The target is a Clp R domain-containing protein from the FCB group, possibly a single domain of it.

Target sequence: MSLSEKSKALKGVAVAEARRLGHRYVGTEHLLLAVCLADDTRVRNALLSLDLDPDDLRSQVDAFLISSTKLESNEVIPVSPRALKALDNAALEAEEADAGKAEPEHVLLALMQDGEGVASRVLEVFGIDYASIRTALRGSG

Starting nanobody binder, numbered sequentially along the chain: DVQLVESGGGLVQPGGSLRLSCAASESISGILALAWYRQGPGEQRELVAVILLDGRTYYADSVKGRFTISRDNAKNMVYLLMSNLRPEDTAVYYCNRPGRKPWGQGTQVTVSS

Computed backbone of the complex, before any changes:
Amino acid sequence: MSLSEKSKALKGVAVAEARRLGHRYVGTEHLLLAVCLADDTRVRNALLSLDLDPDDLRSQVDAFLISSTKLESNEVIPVSPRALKALDNAALEAEEADAGKAEPEHVLLALMQDGEGVASRVLEVFGIDYASIRTALRGSG
Amino acid sequence: DVQLVESGGGLVQPGGSLRLSCAASESISGILALAWYRQGPGEQRELVAVILLDGRTYYADSVKGRFTISRDNAKNMVYLLMSNLRPEDTAVYYCNRPGRKPWGQGTQVTVSS
């Protein structure tokens, strides 16, 4: 598949976040939390270049989501069609950037490109749009 | 670098109304999100309301139906209209761009009989 090992790991983190929050599906919001929890230098540096405190952003994204009783470890939590589409689009972002396999920054770009997903709506609250994050990721770097 | 200055706080009785103002030093017509936060005595600062450039709004559950955020890009102003105020709304209120620093001095709102 077109996902790097770091990007493949994001699905597992997103499942853990959905379970923690008591959600019975993995949505784009859980992929966003996974990207925030990933220790990815390129994503962190892009956020800092936009004057965003990465630790504060993660906390505020988490607080934006409604939580309930944590799901049991044996419950299967399916990935939603929208979240699967975002992962497919991350591979396209990497290909268009001539970057090889999709890295966490390409997952972030794909989440922003989907204007109907919960992840993009949350990021809009922080004044982040696709163009600004794309430029920050592709700066002098 | 835009500066945001809060005003309009004061002492008000429970059930009362108050309008907070936030004056920007520069144009806000290109700023995608502006927000009000508050910090009560001994509490962490919390998000109260957000308004996006396209007019969409988001509110904390504790203030939904009672508070209204608005922005006037032509006057470089953001407002928070607070209705049906309760003692627990007592706090210093801050205006800021979400996720950004520094914070202004804020404006004190005190709800007491």

Every structure and every change in binding here is a computer prediction, not a measurement.

Q: The first candidate puts leucine in place of Pro98, in CDR3 of a starting binder that has no reliable placement on the target. Does this swap favour binding or disfavour it?

A: Disfavours it, by prediction. The candidate cannot be placed reliably either, so contacts offer no explanation. Pro98 stays.

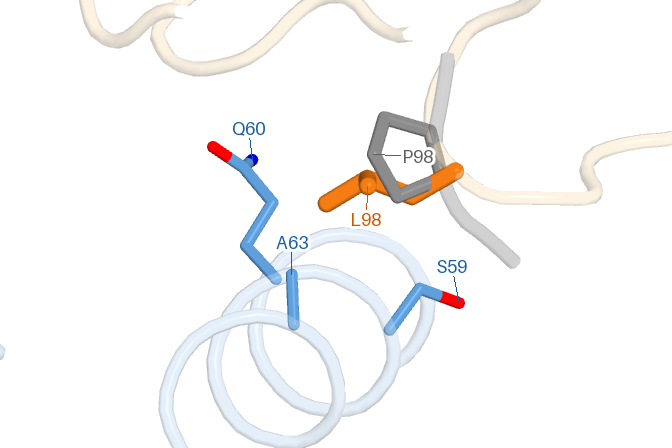
Leucine (orange) in place of binder Pro98 (gray) near target Ser59, Gln60 and Ala63 (blue), with the old binder laid onto the new pose. Only one of the repeated predictions is pictured each time, with dashes for its possible hydrogen bonds; the discussion ignores those that don't recur across predictions.

Q: Next door, binder Gly99 likewise has no contacts we can trust. Is serine in place of Gly99 something I'd regret ordering?

A: No, it improves predicted binding and becomes the running best. Ser99 makes a backbone-to-backbone hydrogen bond with target Asp53 and also hydrogen-bonds to target Asp56. A side chain here probably gives the loop a foothold that flexible glycine cannot.

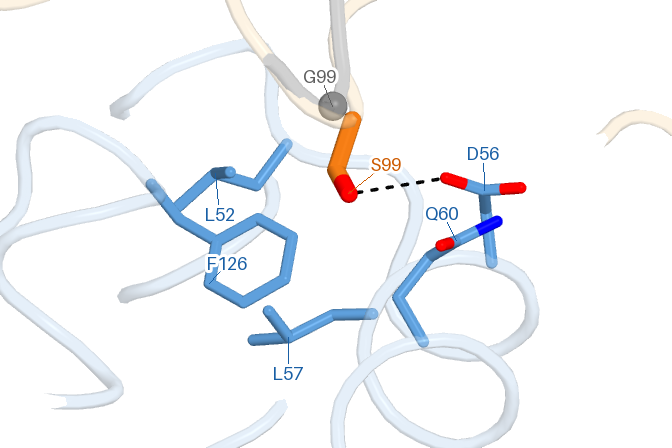
Serine in place of binder Gly99, with target Leu52, Asp56, Leu57, Gln60 and Phe126.

Q: In CDR2, binder Tyr58 rests against target Phe64. Would isoleucine in place of Tyr58 disrupt binding?

A: Yes, modelled binding is weaker, and the binder's position becomes uncertain. A branched aliphatic side chain may be a poor substitute for tyrosine's hydroxyl-tipped ring. We keep Tyr58.

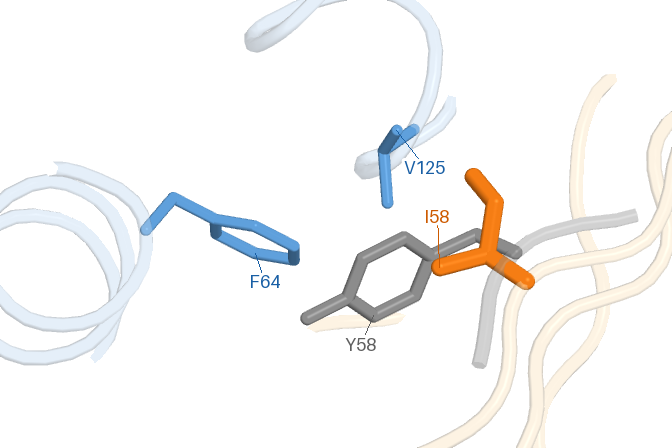
Isoleucine in place of binder Tyr58, with target Phe64 and Val125.

Q: Binder Lys101, in CDR3, lies against target Asp53, forms a salt bridge with it, and shares a backbone hydrogen bond with target Asp51. What consequence does glutamate in place of Lys101 have?

A: Predicted binding becomes much weaker, and no dependable arrangement remains. The likely cause is repulsion, since the swap brings a negative charge to a target loop carrying two aspartates. Lysine stays.

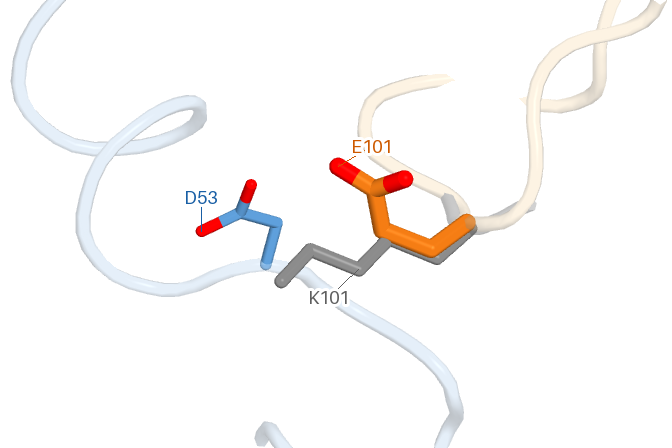
Glutamate in place of binder Lys101 beside target Asp53, with the variant laid onto the earlier pose.

Q: Binder Arg100 touches target Asp51 and Leu52 and hydrogen-bonds to the backbone of target Phe126. With isoleucine in place of Arg100, can the candidate out-bind the running best?

A: No, it is predicted to fall far short, with no clear docking position. Arginine spans two stretches of the target, and isoleucine presumably lacks both the reach and the hydrogen-bond donors for that job. Arg100 remains.

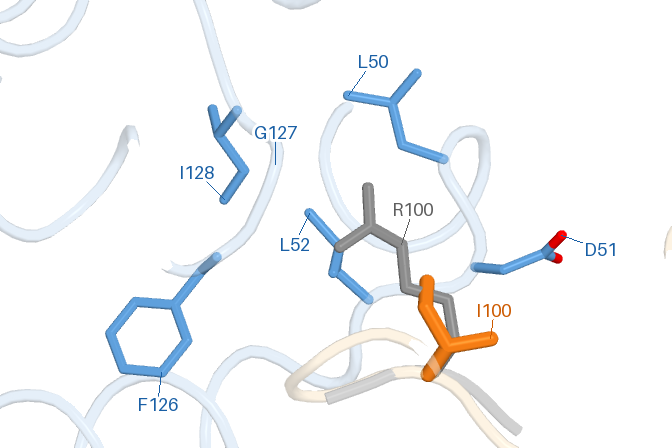
Isoleucine in place of binder Arg100, with target Leu50, Asp51, Leu52, Phe126, Gly127 and Ile128.

Q: The binder has its own Leu52, in CDR2, which leans on target Glu124. Before I put tyrosine in place of Leu52 on the order sheet, does it hurt binding?

A: Yes, computed binding suffers badly, and the model cannot settle on a complex. The longer, rigid ring may not fit against this helix end. We keep the leucine.

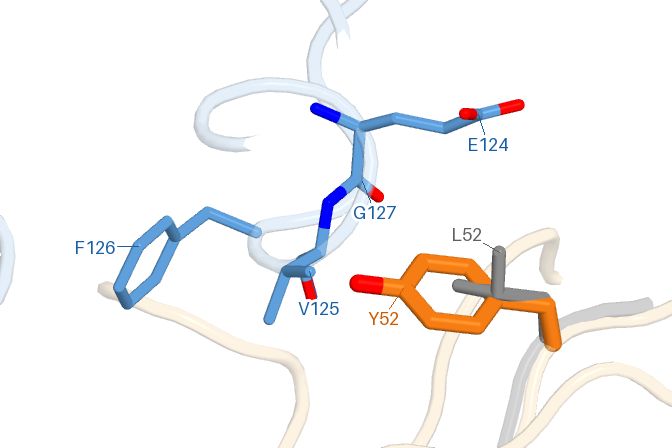
Tyrosine in place of binder Leu52 near target Glu124 through Gly127, with the variant laid onto the earlier pose.

Q: In CDR1, binder Ala33 just grazes target Glu124, Val125, Phe126 and Gly127. Does methionine in place of Ala33 favour binding or disfavour it?

A: Strongly disfavours it, in the model, which no longer places the binder with confidence. Light contact need not mean spare room: alanine may be about all that fits here, and it stays.

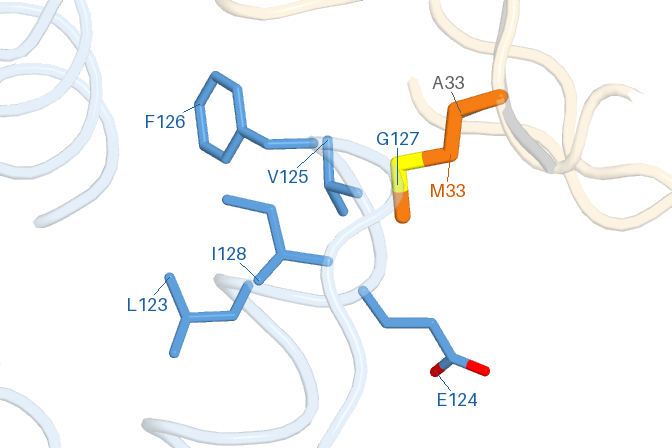
Methionine in place of binder Ala33 near target Leu123 through Ile128, with the variant laid onto the earlier pose.

Q: Return to binder Ser99, hydrogen-bonded to target Asp53 and Asp56. Would I regret ordering valine in place of Ser99?

A: No, predicted binding improves, and this is the new running best. Val99 keeps the backbone bond to Asp53 and nestles against target Leu52, Asp56, Leu57 and Phe126. Covering that largely hydrophobic patch appears to be worth more than serine's bond to Asp56.

Elsewhere, binder Tyr37 now touches and hydrogen-bonds to target Gln60, and binder Leu32 reaches target Asp129. Binder Leu47 leaves target Phe126, but two like-charge pairings also disappear: binder Asp54 with target Glu124, and binder Arg56 with target Arg121.

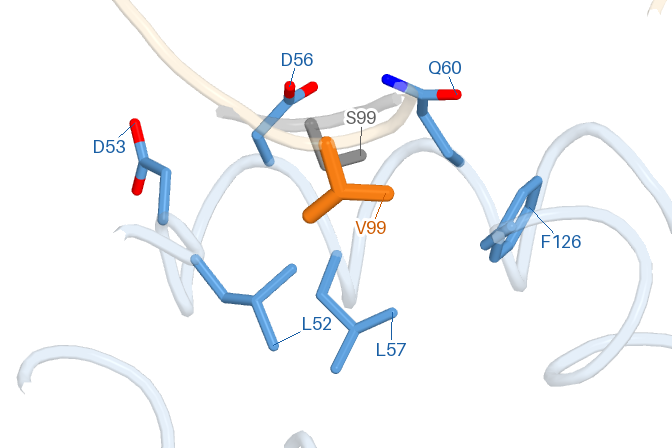
Valine in place of binder Ser99, with target Leu52, Asp53, Asp56, Leu57, Gln60 and Phe126.

Q: Now take serine in place of binder Gly30, lysine in place of Arg56 and alanine in place of Val99. Gly30 has no steady contact, Arg56 forms a salt bridge with target Glu124, and Val99 covers the hydrophobic patch. Would these swaps disrupt binding?

A: Yes, severely, by prediction, so none is kept. Ser30 finds no steady partner and Lys56 preserves the salt bridge, while Ala99 only brushes target Asp51, Leu52, Asp53, Gln60 and Phe126. Binder Arg100 gains contact with target Asp51, but binder Asp54 again nears target Glu124. Lost packing at 99 is a plausible cause, though the swaps are not tested separately.

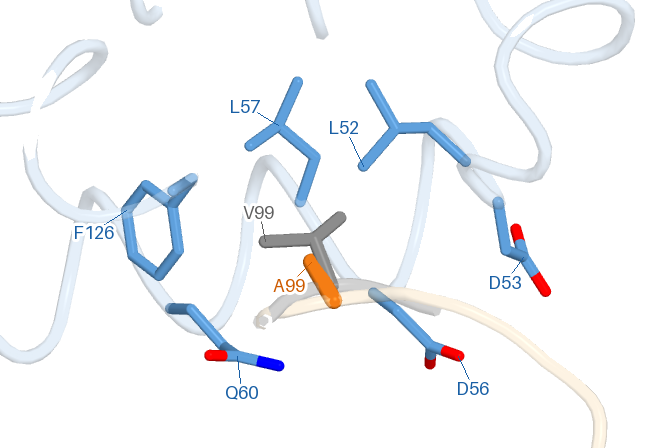
Alanine in place of binder Val99, with target Leu52, Asp53, Asp56, Leu57, Gln60 and Phe126.

Q: Combine lysine in place of binder Arg56 and alanine in place of Val99 with glutamine in place of Ala33, which lightly touches target Val125, Phe126 and Gly127. What consequence does this have?

A: Modelled binding becomes much weaker than the running best's, and the placement turns unreliable. Crowding at 33 could be compounding an underfilled patch at 99, but we cannot apportion the blame. All three are dropped.

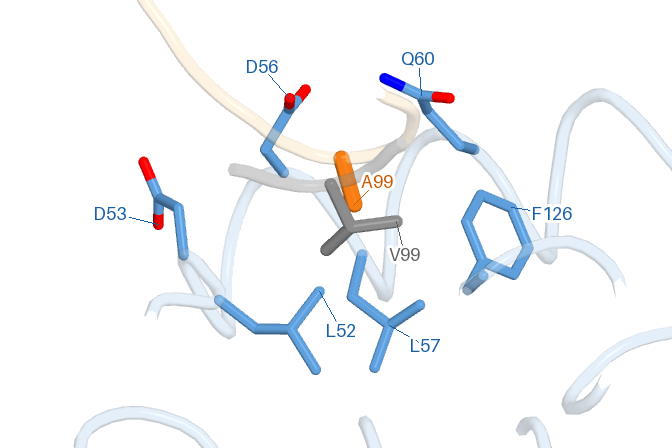
The alanine-for-Val99 swap in this candidate, with target Leu52, Asp53, Asp56, Leu57, Gln60 and Phe126.

Q: Binder Leu32 touches target Gly127 and Asp129, Ala33 skims the target beside it, and Lys101 pairs with target Asp53. With arginine in place of all three, can the candidate out-bind the running best?

A: No, it falls far short in the prediction and has no trustworthy docking position. Positive charge might seem suited to these acidic neighbours, but bulk at 33 may again be the obstacle. No single swap is isolated, and the running best stands.

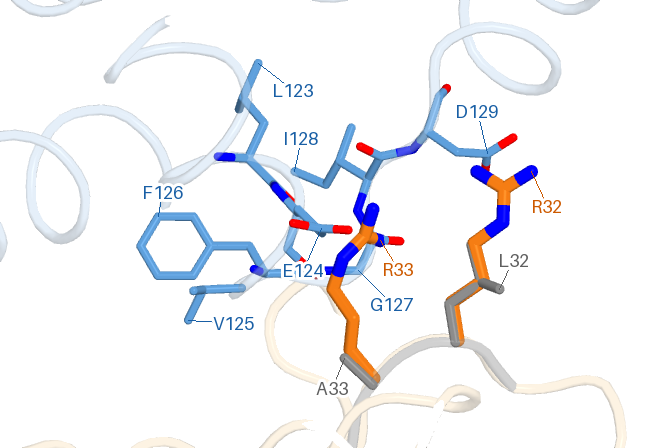
Arginines in place of binder Leu32 and Ala33 near target Leu123 through Asp129, with the variant laid onto the earlier pose.

Q: In the running best, binder Tyr58 sits against target Val125. Before I order phenylalanine in place of Tyr58, does it hurt binding?

A: Yes, predicted binding suffers, although Phe58 still touches Val125. The hydroxyl seems to matter, but the contacts do not show why. Tyrosine stays.

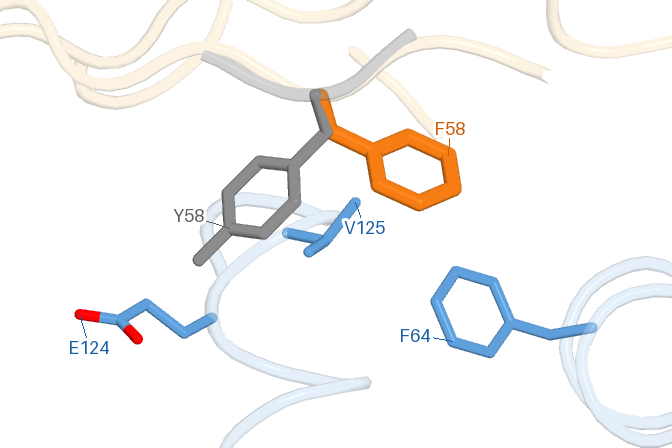
Phenylalanine in place of binder Tyr58, with target Phe64, Glu124 and Val125.

Q: Binder Val99 contacts target Leu52, Asp56, Leu57 and Phe126, with its backbone bonded to target Asp53. Does threonine in place of Val99 favour binding or disfavour it?

A: Disfavours it heavily, as computed. Thr99 retains the backbone bond and touches target Leu57, Gln60 and Phe126, but loses Leu52 and Asp56. The two side chains have nearly the same shape, so the cost probably comes from putting a hydroxyl on a surface that prefers a methyl group. Val99 remains.

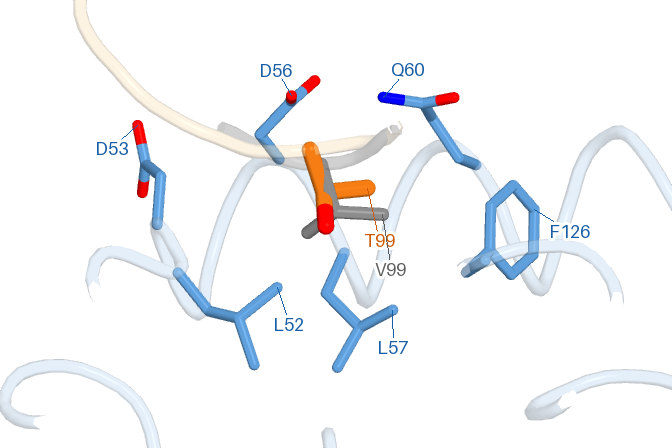
Threonine in place of binder Val99, with target Leu52, Asp53, Asp56, Leu57, Gln60 and Phe126.

Q: Binder Arg100 lies along target Leu52 and hydrogen-bonds to the backbone of target Phe126. Is glutamate in place of Arg100 something I'd regret ordering?

A: Probably; predicted binding gets far worse, and the complex becomes uncertain. Like isoleucine, glutamate has no side-chain donor for that backbone, which may explain both results. It also adds negative charge near target Asp51. We keep arginine.

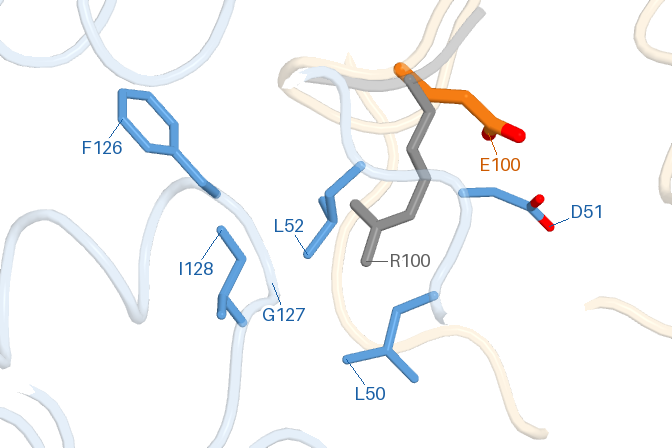
Glutamate in place of binder Arg100 near target Leu50 through Leu52 and Phe126 through Ile128, with the variant laid onto the earlier pose.

Q: Consider glutamine in place of binder Leu32, methionine in place of Val50 and arginine in place of Lys101. Leu32 touches target Gly127 and Asp129, Val50 in CDR2 touches target Val125, and Lys101 forms its salt bridge with target Asp53. Would these swaps disrupt binding?

A: No, they enhance predicted binding, and all three enter the running best. Gln32 keeps the Gly127 contact, Met50 reaches target Phe126, and Arg101 lies against target Asp51 with a backbone-to-backbone hydrogen bond. Binder Val99 gains target Ile128 while losing target Asp56.

The salt bridge to Asp53 is gone, and binder Leu52 and Arg56 both let go of target Glu124. Better hydrophobic packing around Phe126 may outweigh those losses, but the credit belongs to the three swaps together.

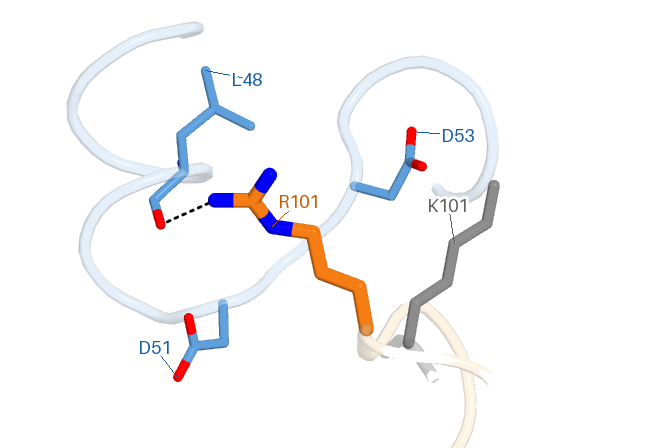
Arginine in place of binder Lys101, with target Leu48, Asp51 and Asp53.

Q: Binder Gln32 rests on target Gly127. What consequence does tyrosine in place of Gln32 have?

A: Modelled binding becomes much weaker. Tyr32 contacts target Val125 instead, suggesting that the ring cannot sit where glutamine does. Binder Asp1 is no longer close to the like-charged target Asp51, but that does not compensate. Gln32 stays.

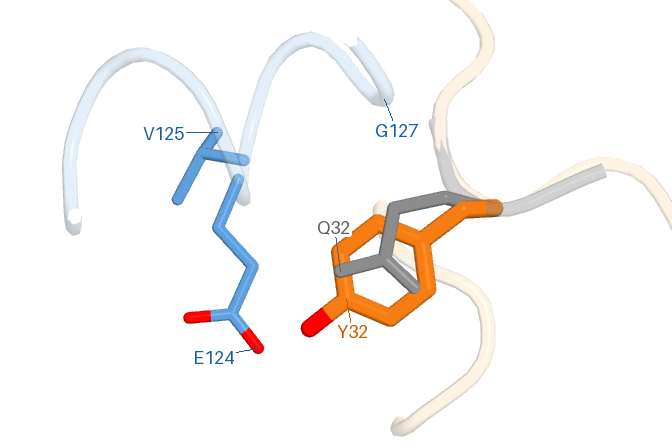
Tyrosine in place of binder Gln32, with target Glu124, Val125 and Gly127.

The best design overall carries Gln32, Met50, Val99 and Arg101. It has a confidently modelled interface and is predicted to bind far better than the start.

Final sequence: DVQLVESGGGLVQPGGSLRLSCAASESISGIQALAWYRQGPGEQRELVAMILLDGRTYYADSVKGRFTISRDNAKNMVYLLMSNLRPEDTAVYYCNRPVRRPWGQGTQVTVSS

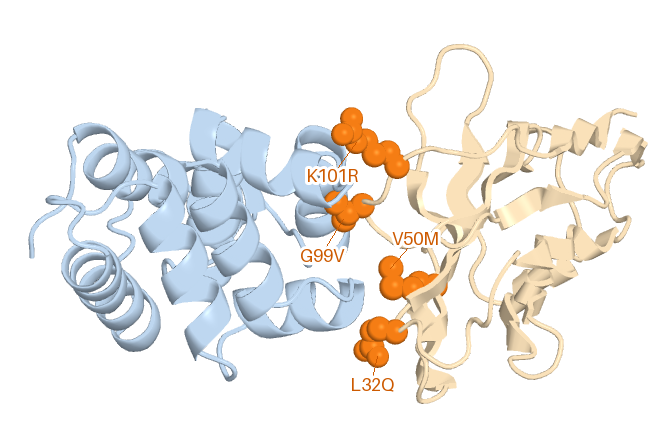
The final complex, with the target pale blue, the binder pale orange and side chains that differ from the start as orange spheres.

So what does this target want? The predictions favour a binder whose CDR3 covers the hydrophobic patch of target Leu52, Leu57, Phe126 and Ile128. Valine at binder position 99 does this while its backbone hydrogen-bonds to target Asp53 and Gln60. Arg100 supplies a long hydrogen-bond donor for the backbone of target Phe126 and Gly127, and position 101 suits a positive residue beside target Asp51 and Asp53, even without a salt bridge.

Around that core, the predictions favour binder Pro98 and Met50 against target Phe126, Tyr37 at target Gln60, Tyr58 on target Phe64, Leu52 on target Val125 and Gln32 on target Gly127. Met50, Gln32 and Arg101 are supported only as a set.

The predictions argue against acidic side chains at binder positions 100 and 101, polar or undersized ones in place of Val99, added bulk at 33, tyrosine at 32 or 52, and even a conservative replacement for Tyr58.